Designing a minibinder against an IraD/Gp25-like protein

The target is an IraD/Gp25-like domain-containing protein from Gammaproteobacteria: MMLRESGRKIGSEIQSIEQSIADILTTPLGSRLMRRDYGSILPNLIDQPMNDALRLIIFSAVYSSILRWETRITIQRIQFAEFKKGAIVLEFDASLSSTNQPLNLNVPLQMGAIV

The starting design is a minibinder of 77 residues: DRMFRFSEEQKRILKELIREFAKAAGDEEKFEALLEKVDRPMSLEDLAMFLGTLEKYPEYNEELFERIEDILVDAAQ

Predicted starting complex, target first:
């Protein structure tokens, strides 16, 4: 009984981490009363023309926000798996900080109508 | 998928700035791999991860961060 309750499936933790990353990245800074520094600048950037300079700024903001708020993972690599109007999908090569188990995370972001 | 190269002047300046930033941040090991890559083509993801790491330490070297950011953004254009 106690052994079953102490176990946690890695797939469930991966889903929790992916949901946390999506929440961090889609929450505008200053939008939470009790945690005004929670979130990222990504919502403010998505309506600009998409070029490599903007992608650099977006990836940098993504990386720094995750470093601050999602400490269960260590990121080795970030890629746009999909980058088009209405859809951004981020792919992360990471490891679980507690075990160093390698992870590949796939985080779709619904950024509204990206014009 | 795109690789970016720095000019020789950009390489020299960037290495100097990265070393000064690493000293100020007190975490020289974290930046050593990036110093080695400055002479090689860098992916957009490599540039972004370096810049995002520096953003964590803005209170120590905001001027150095901005100078490095300007070089990386220029290289990405």
């Amino acid at each position: 009984m106690m052994l079953r309750e102490s176990g946690r499936k890695i797939g469930s933790e991966i889903q929790s981490i992916e949901q946390s990353i999506a929440d961090i990245l889609t929450t505008p800074l200053g939008s939470r009363l009790m945690r005004r520094d929670y979130g990222s600048i990504l919502p403010n950037l998505i309506d600009q023309p998409m070029n490599d300079a903007l992608r650099l700024i977006i990836f940098s903001a993504v990386y720094s926000s995750i470093l601050r708020w999602e400490t269960r993972i260590t990121i080795q690599r970030i890629q746009f798996a999909e980058f088009k109007k209405g859809a951004i999908v981020l792919e992360f090569d990471a490891s679980l900080s507690s075990t160093n188990q390698p992870l590949n995370l796939n985080v779709p972001l619904q950024m509204g109508a990206i014009v | 998928d795109r690789m970016f190269r720095f000019s020789e002047e950009q390489k020299r300046i960037l290495k100097e700035l990265i070393r000064e930033f690493a000293k100020a941040a007190g975490d020289e090991e974290k930046f050593e791999a990036l110093l080695e890559k400055v002479d090689r083509p860098m992916s957009l993801e490599d540039l972004a991860m370096f810049l995002g790491t520096l953003e964590k330490y803005p209170e120590y070297n905001e001027e150095l961060f901005e100078r490095i950011e300007d070089i990386l953004v220029d290289a990405a254009q």

The site spans a helical stretch of the target, from Asp52 to Arg68, and a strand from Ile75 to Ile78. It mixes hydrophobic residues such as Leu56, Phe59 and Leu67 with serines and charged side chains. Every structure here, and every gain, loss or tie, is computed rather than measured. Each round changes the binder and compares the result with the current lead, initially the starting design.

How would you describe the impact of changing Arg2 to Pro and Ala76 to Lys? Negative, according to the prediction. Binder Arg2 forms a salt bridge with target Asp52, while Ala76 rests against the target's Asp52 and Leu56. The variant cannot be placed reliably on the target. Losing the charge pair is a plausible cause, but a long, charged lysine may also fit poorly.

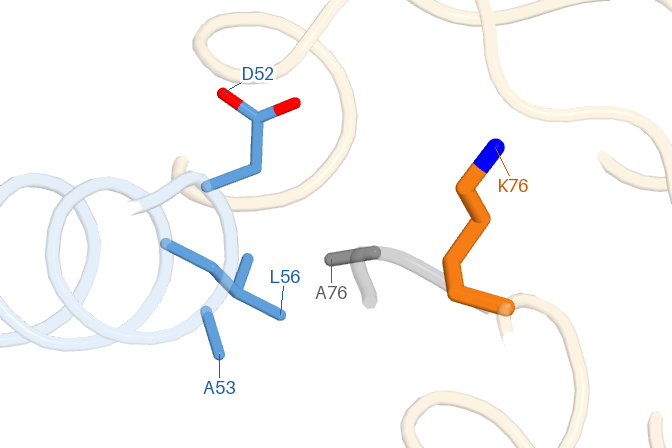
Ala76 to Lys, overlaid on the earlier pose, with the old side chain gray, the new one orange and target Asp52, Ala53 and Leu56 blue. Only one of the repeated predictions is pictured each time, with dashes for its possible hydrogen bonds; a bond that most other predictions lack is treated as absent in the text.

Is binding enhanced by Glu45 to Phe with Leu51 to Tyr? No, it is predicted to diminish. Both sit in the binder's third helix, where Glu45 meets target Phe59, Ile78 and Gln79, and Leu51 meets target Ser60. No dependable complex emerges, so crowding by either new ring is only a guess.

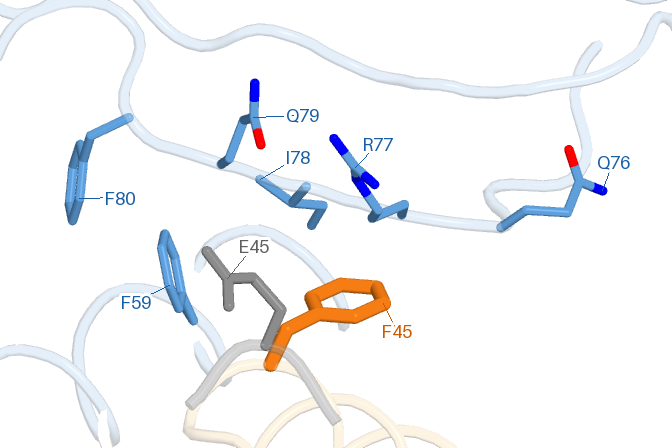
Glu45 to Phe, near target Phe59, Ile78 and Gln79.

What happens if we go with Leu51 to His and Gly52 to Leu? Predicted binding gets weaker, and the binder's placement becomes uncertain. In the current lead, Leu51 lies against target Ser60, and Gly52 skims target Ser60, Tyr63, Ser64 and Leu67. Glycine may let the helices approach more closely than leucine allows, though the more polar histidine could also be responsible.

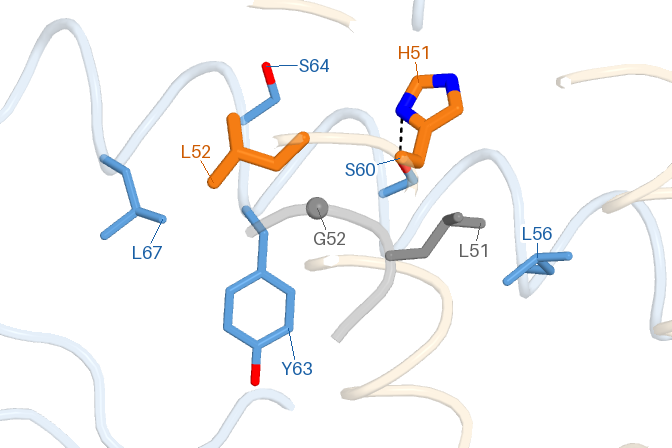
Leu51 to His and Gly52 to Leu, with target Ser60, Tyr63, Ser64 and Leu67.

What is the impact of Met49 to Ile alone? Negative, as modelled. This third-helix methionine touches target Tyr63 and Gln76, and the variant has no trustworthy bound arrangement. Both side chains are hydrophobic, which suggests that shape matters: shorter, branched isoleucine may not reach where flexible methionine does.

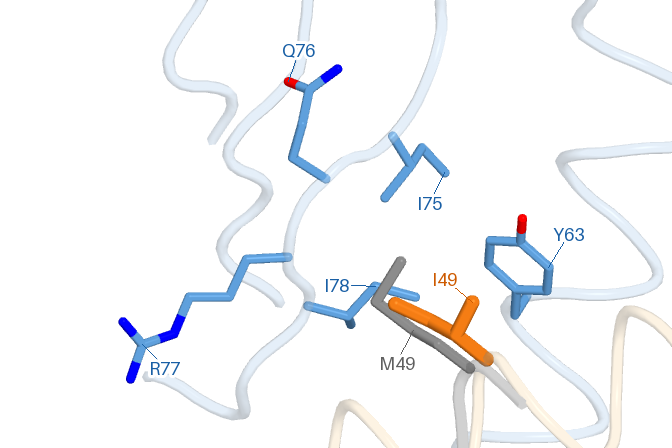
Met49 to Ile, beside target Tyr63 and Gln76.

Does Arg2 to Phe enhance binding? No, computed binding declines, and how the binder sits is unclear. Phenylalanine cannot reproduce the salt bridge from this binder loop to target Asp52. Because the change comes alone, it supports the inference that arginine helps anchor the design.

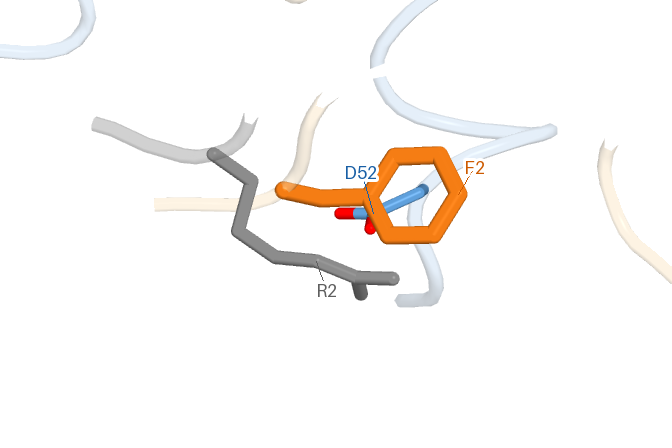
Arg2 to Phe, overlaid on the earlier pose beside target Asp52.

What happens with Arg2 to Lys and Ala76 to Asn? Binding is expected to weaken, with no reliable complex to inspect. Lysine keeps the charge that pairs with target Asp52 but lacks arginine's forked tip, while asparagine puts a polar group where alanine meets target Leu56. Either could account for the loss.

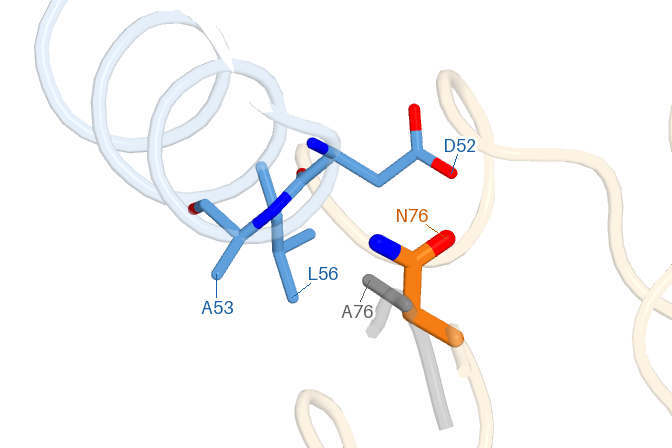
Ala76 to Asn, near target Asp52, Ala53 and Leu56.

How would you describe the effect of Glu55 to Trp with Val73 to Leu? Unfavorable, by the calculation. Binder Glu55 hydrogen-bonds to target Ser64, and Val73, in the fourth helix, grazes target Ala53 and Leu56. Added bulk at either position may interfere, but the variant's placement is too uncertain to tell.

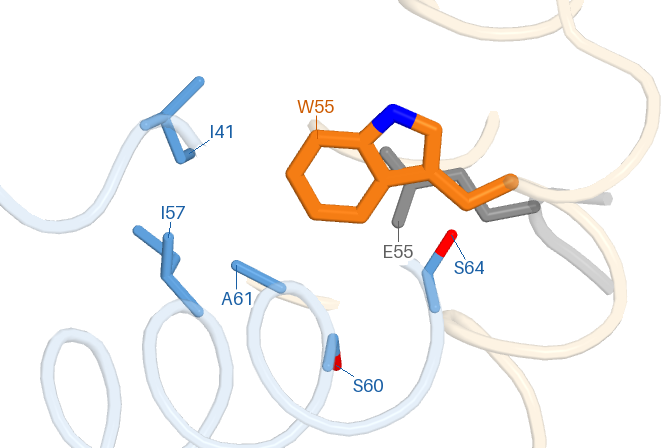
Glu55 to Trp, with target Ser60, Ala61 and Ser64.

Is binding enhanced by Leu72 to Val? No, the prediction is essentially unaltered. Either side chain only brushes target Leu56 from the fourth helix. Binder Lys56 gains a contact with target Leu67 to no clear benefit, so the starting design remains the current lead.

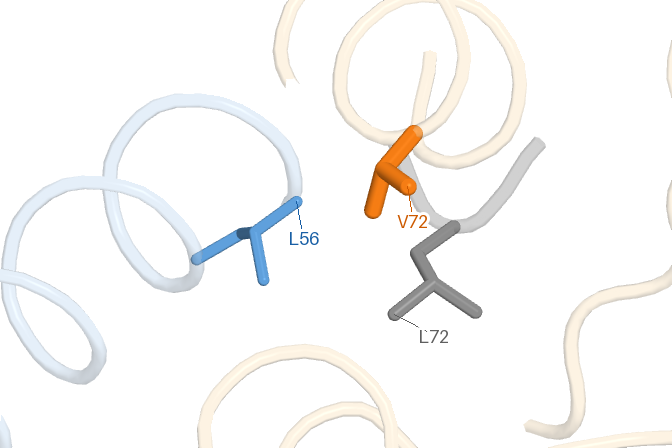
Leu72 to Val, beside target Leu56.

What happens if we go with Glu55 to Lys and Lys56 to Glu? Predicted binding improves, and both changes enter the current lead. Binder position 55 gives up its hydrogen bond to target Ser64. Its third-helix neighbor, which has no consistent partner as lysine, now lies against target Ser64, Leu67 and Arg68, and binder Ala76 picks up target Ala53. Removing a positive charge near target Arg68 may help, although this round cannot separate the two changes.

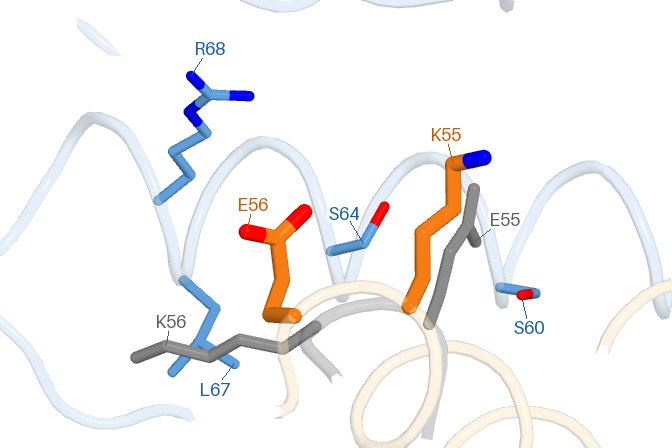
Glu55 to Lys and Lys56 to Glu, with target Ser64, Leu67 and Arg68.

What is the impact of Ala76 to Leu? Negligible, as computed, so it is not kept. Leucine retains alanine's contacts with target Asp52 and Ala53 and reaches target Leu56. Meanwhile, binder Phe4 loses target Asp52 and binder Val73 loses target Ile57, which may cancel any gain.

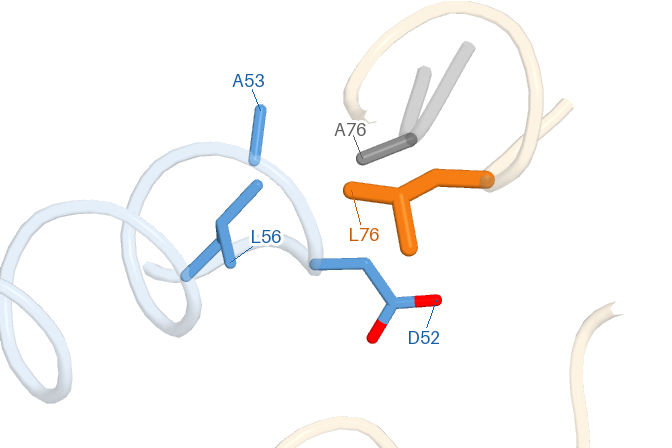
Ala76 to Leu, near target Asp52, Ala53 and Leu56.

Do Phe4 to Gln and Glu45 to Asp enhance binding? No, modelled binding diminishes, and no convincing complex forms. In the current lead, loop residue Phe4 leans on target Asp52, while Glu45 only grazes target Ile78 and Gln79. Losing the ring could matter, as could holding a negative charge on a shorter side chain.

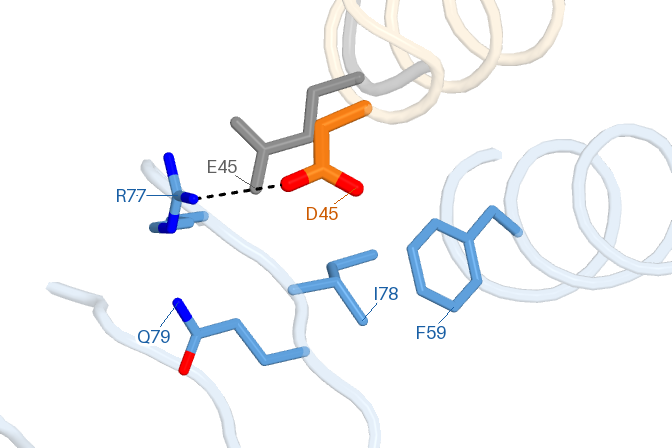
Glu45 to Asp, with target Phe59, Arg77, Ile78 and Gln79.

What happens to binding with Glu56 to Val? It improves in the prediction, and valine joins the current lead. The new side chain keeps target Ser64 and Leu67 but drops target Arg68 in this model, and binder Ala76 slips away from target Ala53. A negative charge thus seems unnecessary here, and a compact hydrophobic group probably suits the target's leucine better.

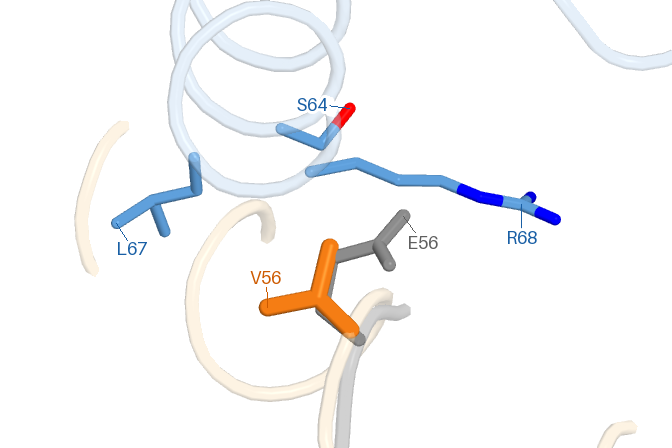
Glu56 to Val, beside target Ser64, Leu67 and Arg68.

How would you describe the impact of Glu45 to Asn with Ala76 to Val? Strongly positive, the prediction says, and both are carried forward. By now Glu45 touches target Arg77 and hydrogen-bonds to the backbone of target Ile78. Asparagine keeps both interactions without the charge and also nestles against that isoleucine. Where Ala76 touches only target Asp52, valine adds target Ala53 and Leu56. A closer fit at both ends of the site may explain the gain, but neither change can claim it alone, especially as leucine at 76 reaches the same residues without benefit.

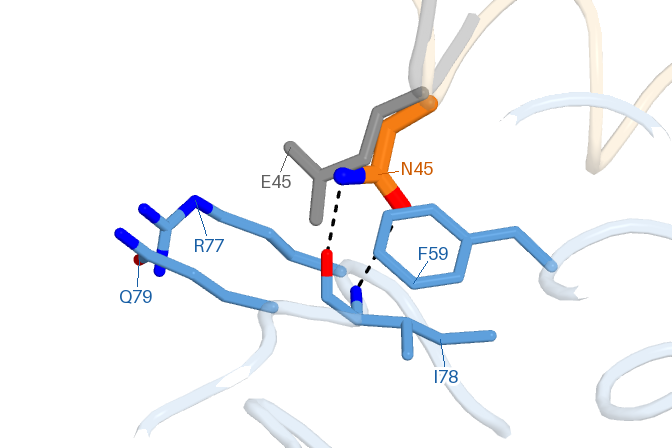
Glu45 to Asn, near target Phe59, Arg77 and Ile78.

Is binding enhanced by Leu44 to Phe with Leu72 to Asn? No, it is predicted to fall sharply. Leu44, in the third helix, fits among target Asp52, Arg55, Leu56 and Phe59, and phenylalanine loses the first of these. The binder shifts: its Leu47 gains target Leu56, while its Ala48 and Leu51 leave target Ser60. The ring may be wedging the helix aside. Position 72 still hardly meets the target, but asparagine there could disturb the binder's own packing.

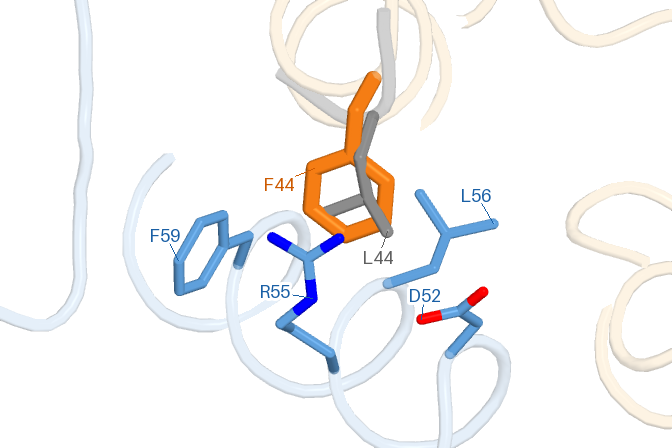
Leu44 to Phe, among target Asp52, Arg55, Leu56 and Phe59.

What happens if we go with Leu47 to Phe and Glu69 to Pro? Computed binding gets much weaker. Phenylalanine turns a glancing contact with target Leu56 into a fuller one, but proline loses glutamate's contact with target Ile57. Binder Phe4, Lys55 and Val56 also part from target Asp52, Ser64 and Arg68, respectively. Proline may distort the fourth helix, or the ring may displace its neighbors.

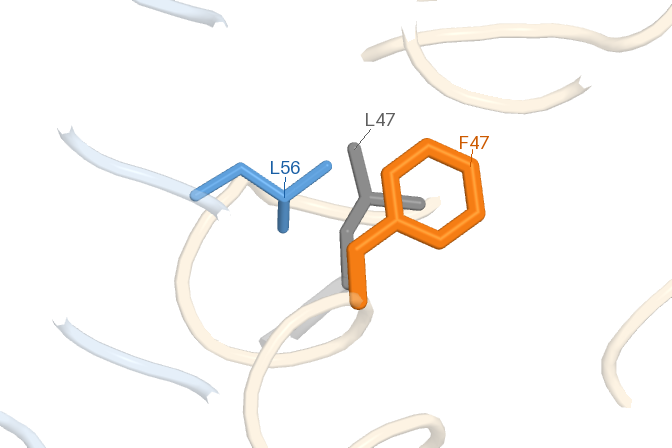
Leu47 to Phe, beside target Leu56.

What is the effect of Lys55 to Arg with Leu72 to Met? Negligible, as modelled, and the current lead stands. Arginine still meets target Ser64, although the backbone hydrogen bond linking Lys55 to target Arg68 disappears. Methionine, like leucine, only skims target Leu56. Similar chemistry at both positions probably explains the tie.

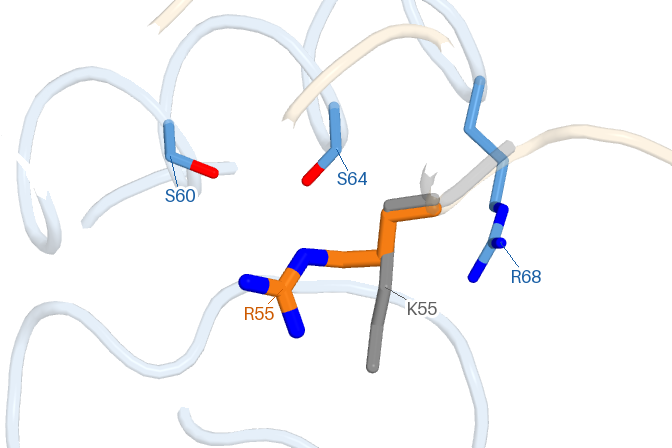
Lys55 to Arg, with target Ser60, Ser64 and Arg68.

Which design comes out best overall? It carries Glu45 to Asn, Glu55 to Lys, Lys56 to Val (by way of Glu) and Ala76 to Val. It is predicted to bind far better than the start, and its interface is modelled with confidence.

Its sequence is: DRMFRFSEEQKRILKELIREFAKAAGDEEKFEALLEKVDRPMSLNDLAMFLGTLKVYPEYNEELFERIEDILVDAVQ

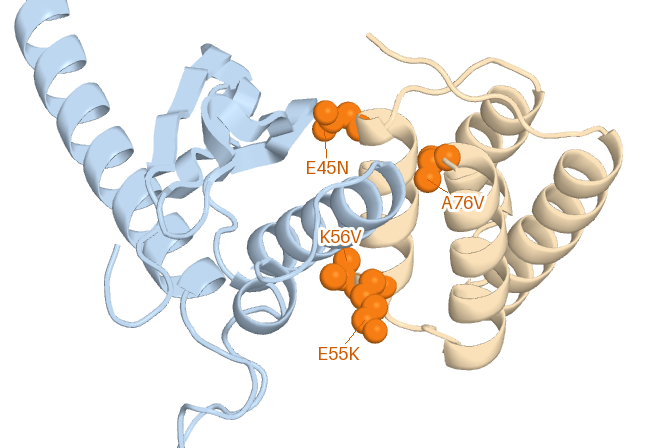
The final complex, with the target pale blue, the binder pale orange and the side chains that differ from the start as orange spheres.

What does this target want from a binder? The predictions favor a closely fitting, largely hydrophobic helix, with binder Leu44 against target Leu56 and Phe59, binder Ala48 and Leu51 over target Ser60, and a flexible Met49 reaching target Tyr63 and Gln76. They favor compact hydrophobic residues at the edges: Val56 by target Leu67, and Val76 by target Ala53 and Leu56. The preferred polar anchors are Arg2, paired with target Asp52, and a neutral Asn45, bonded to the target's strand. Binder Phe4, Lys55 and Glu69 add supporting contacts. The evidence is most direct for Arg2, Met49 and Val56, where single changes shift the outcome.

The predictions discourage replacing binder Arg2 or putting isoleucine at 49. Less certainly, since these changes come in pairs, they also disfavor aromatic rings at binder positions 44, 45, 47, 51 and 55, bulk at Gly52, proline at 69 and asparagine at 72.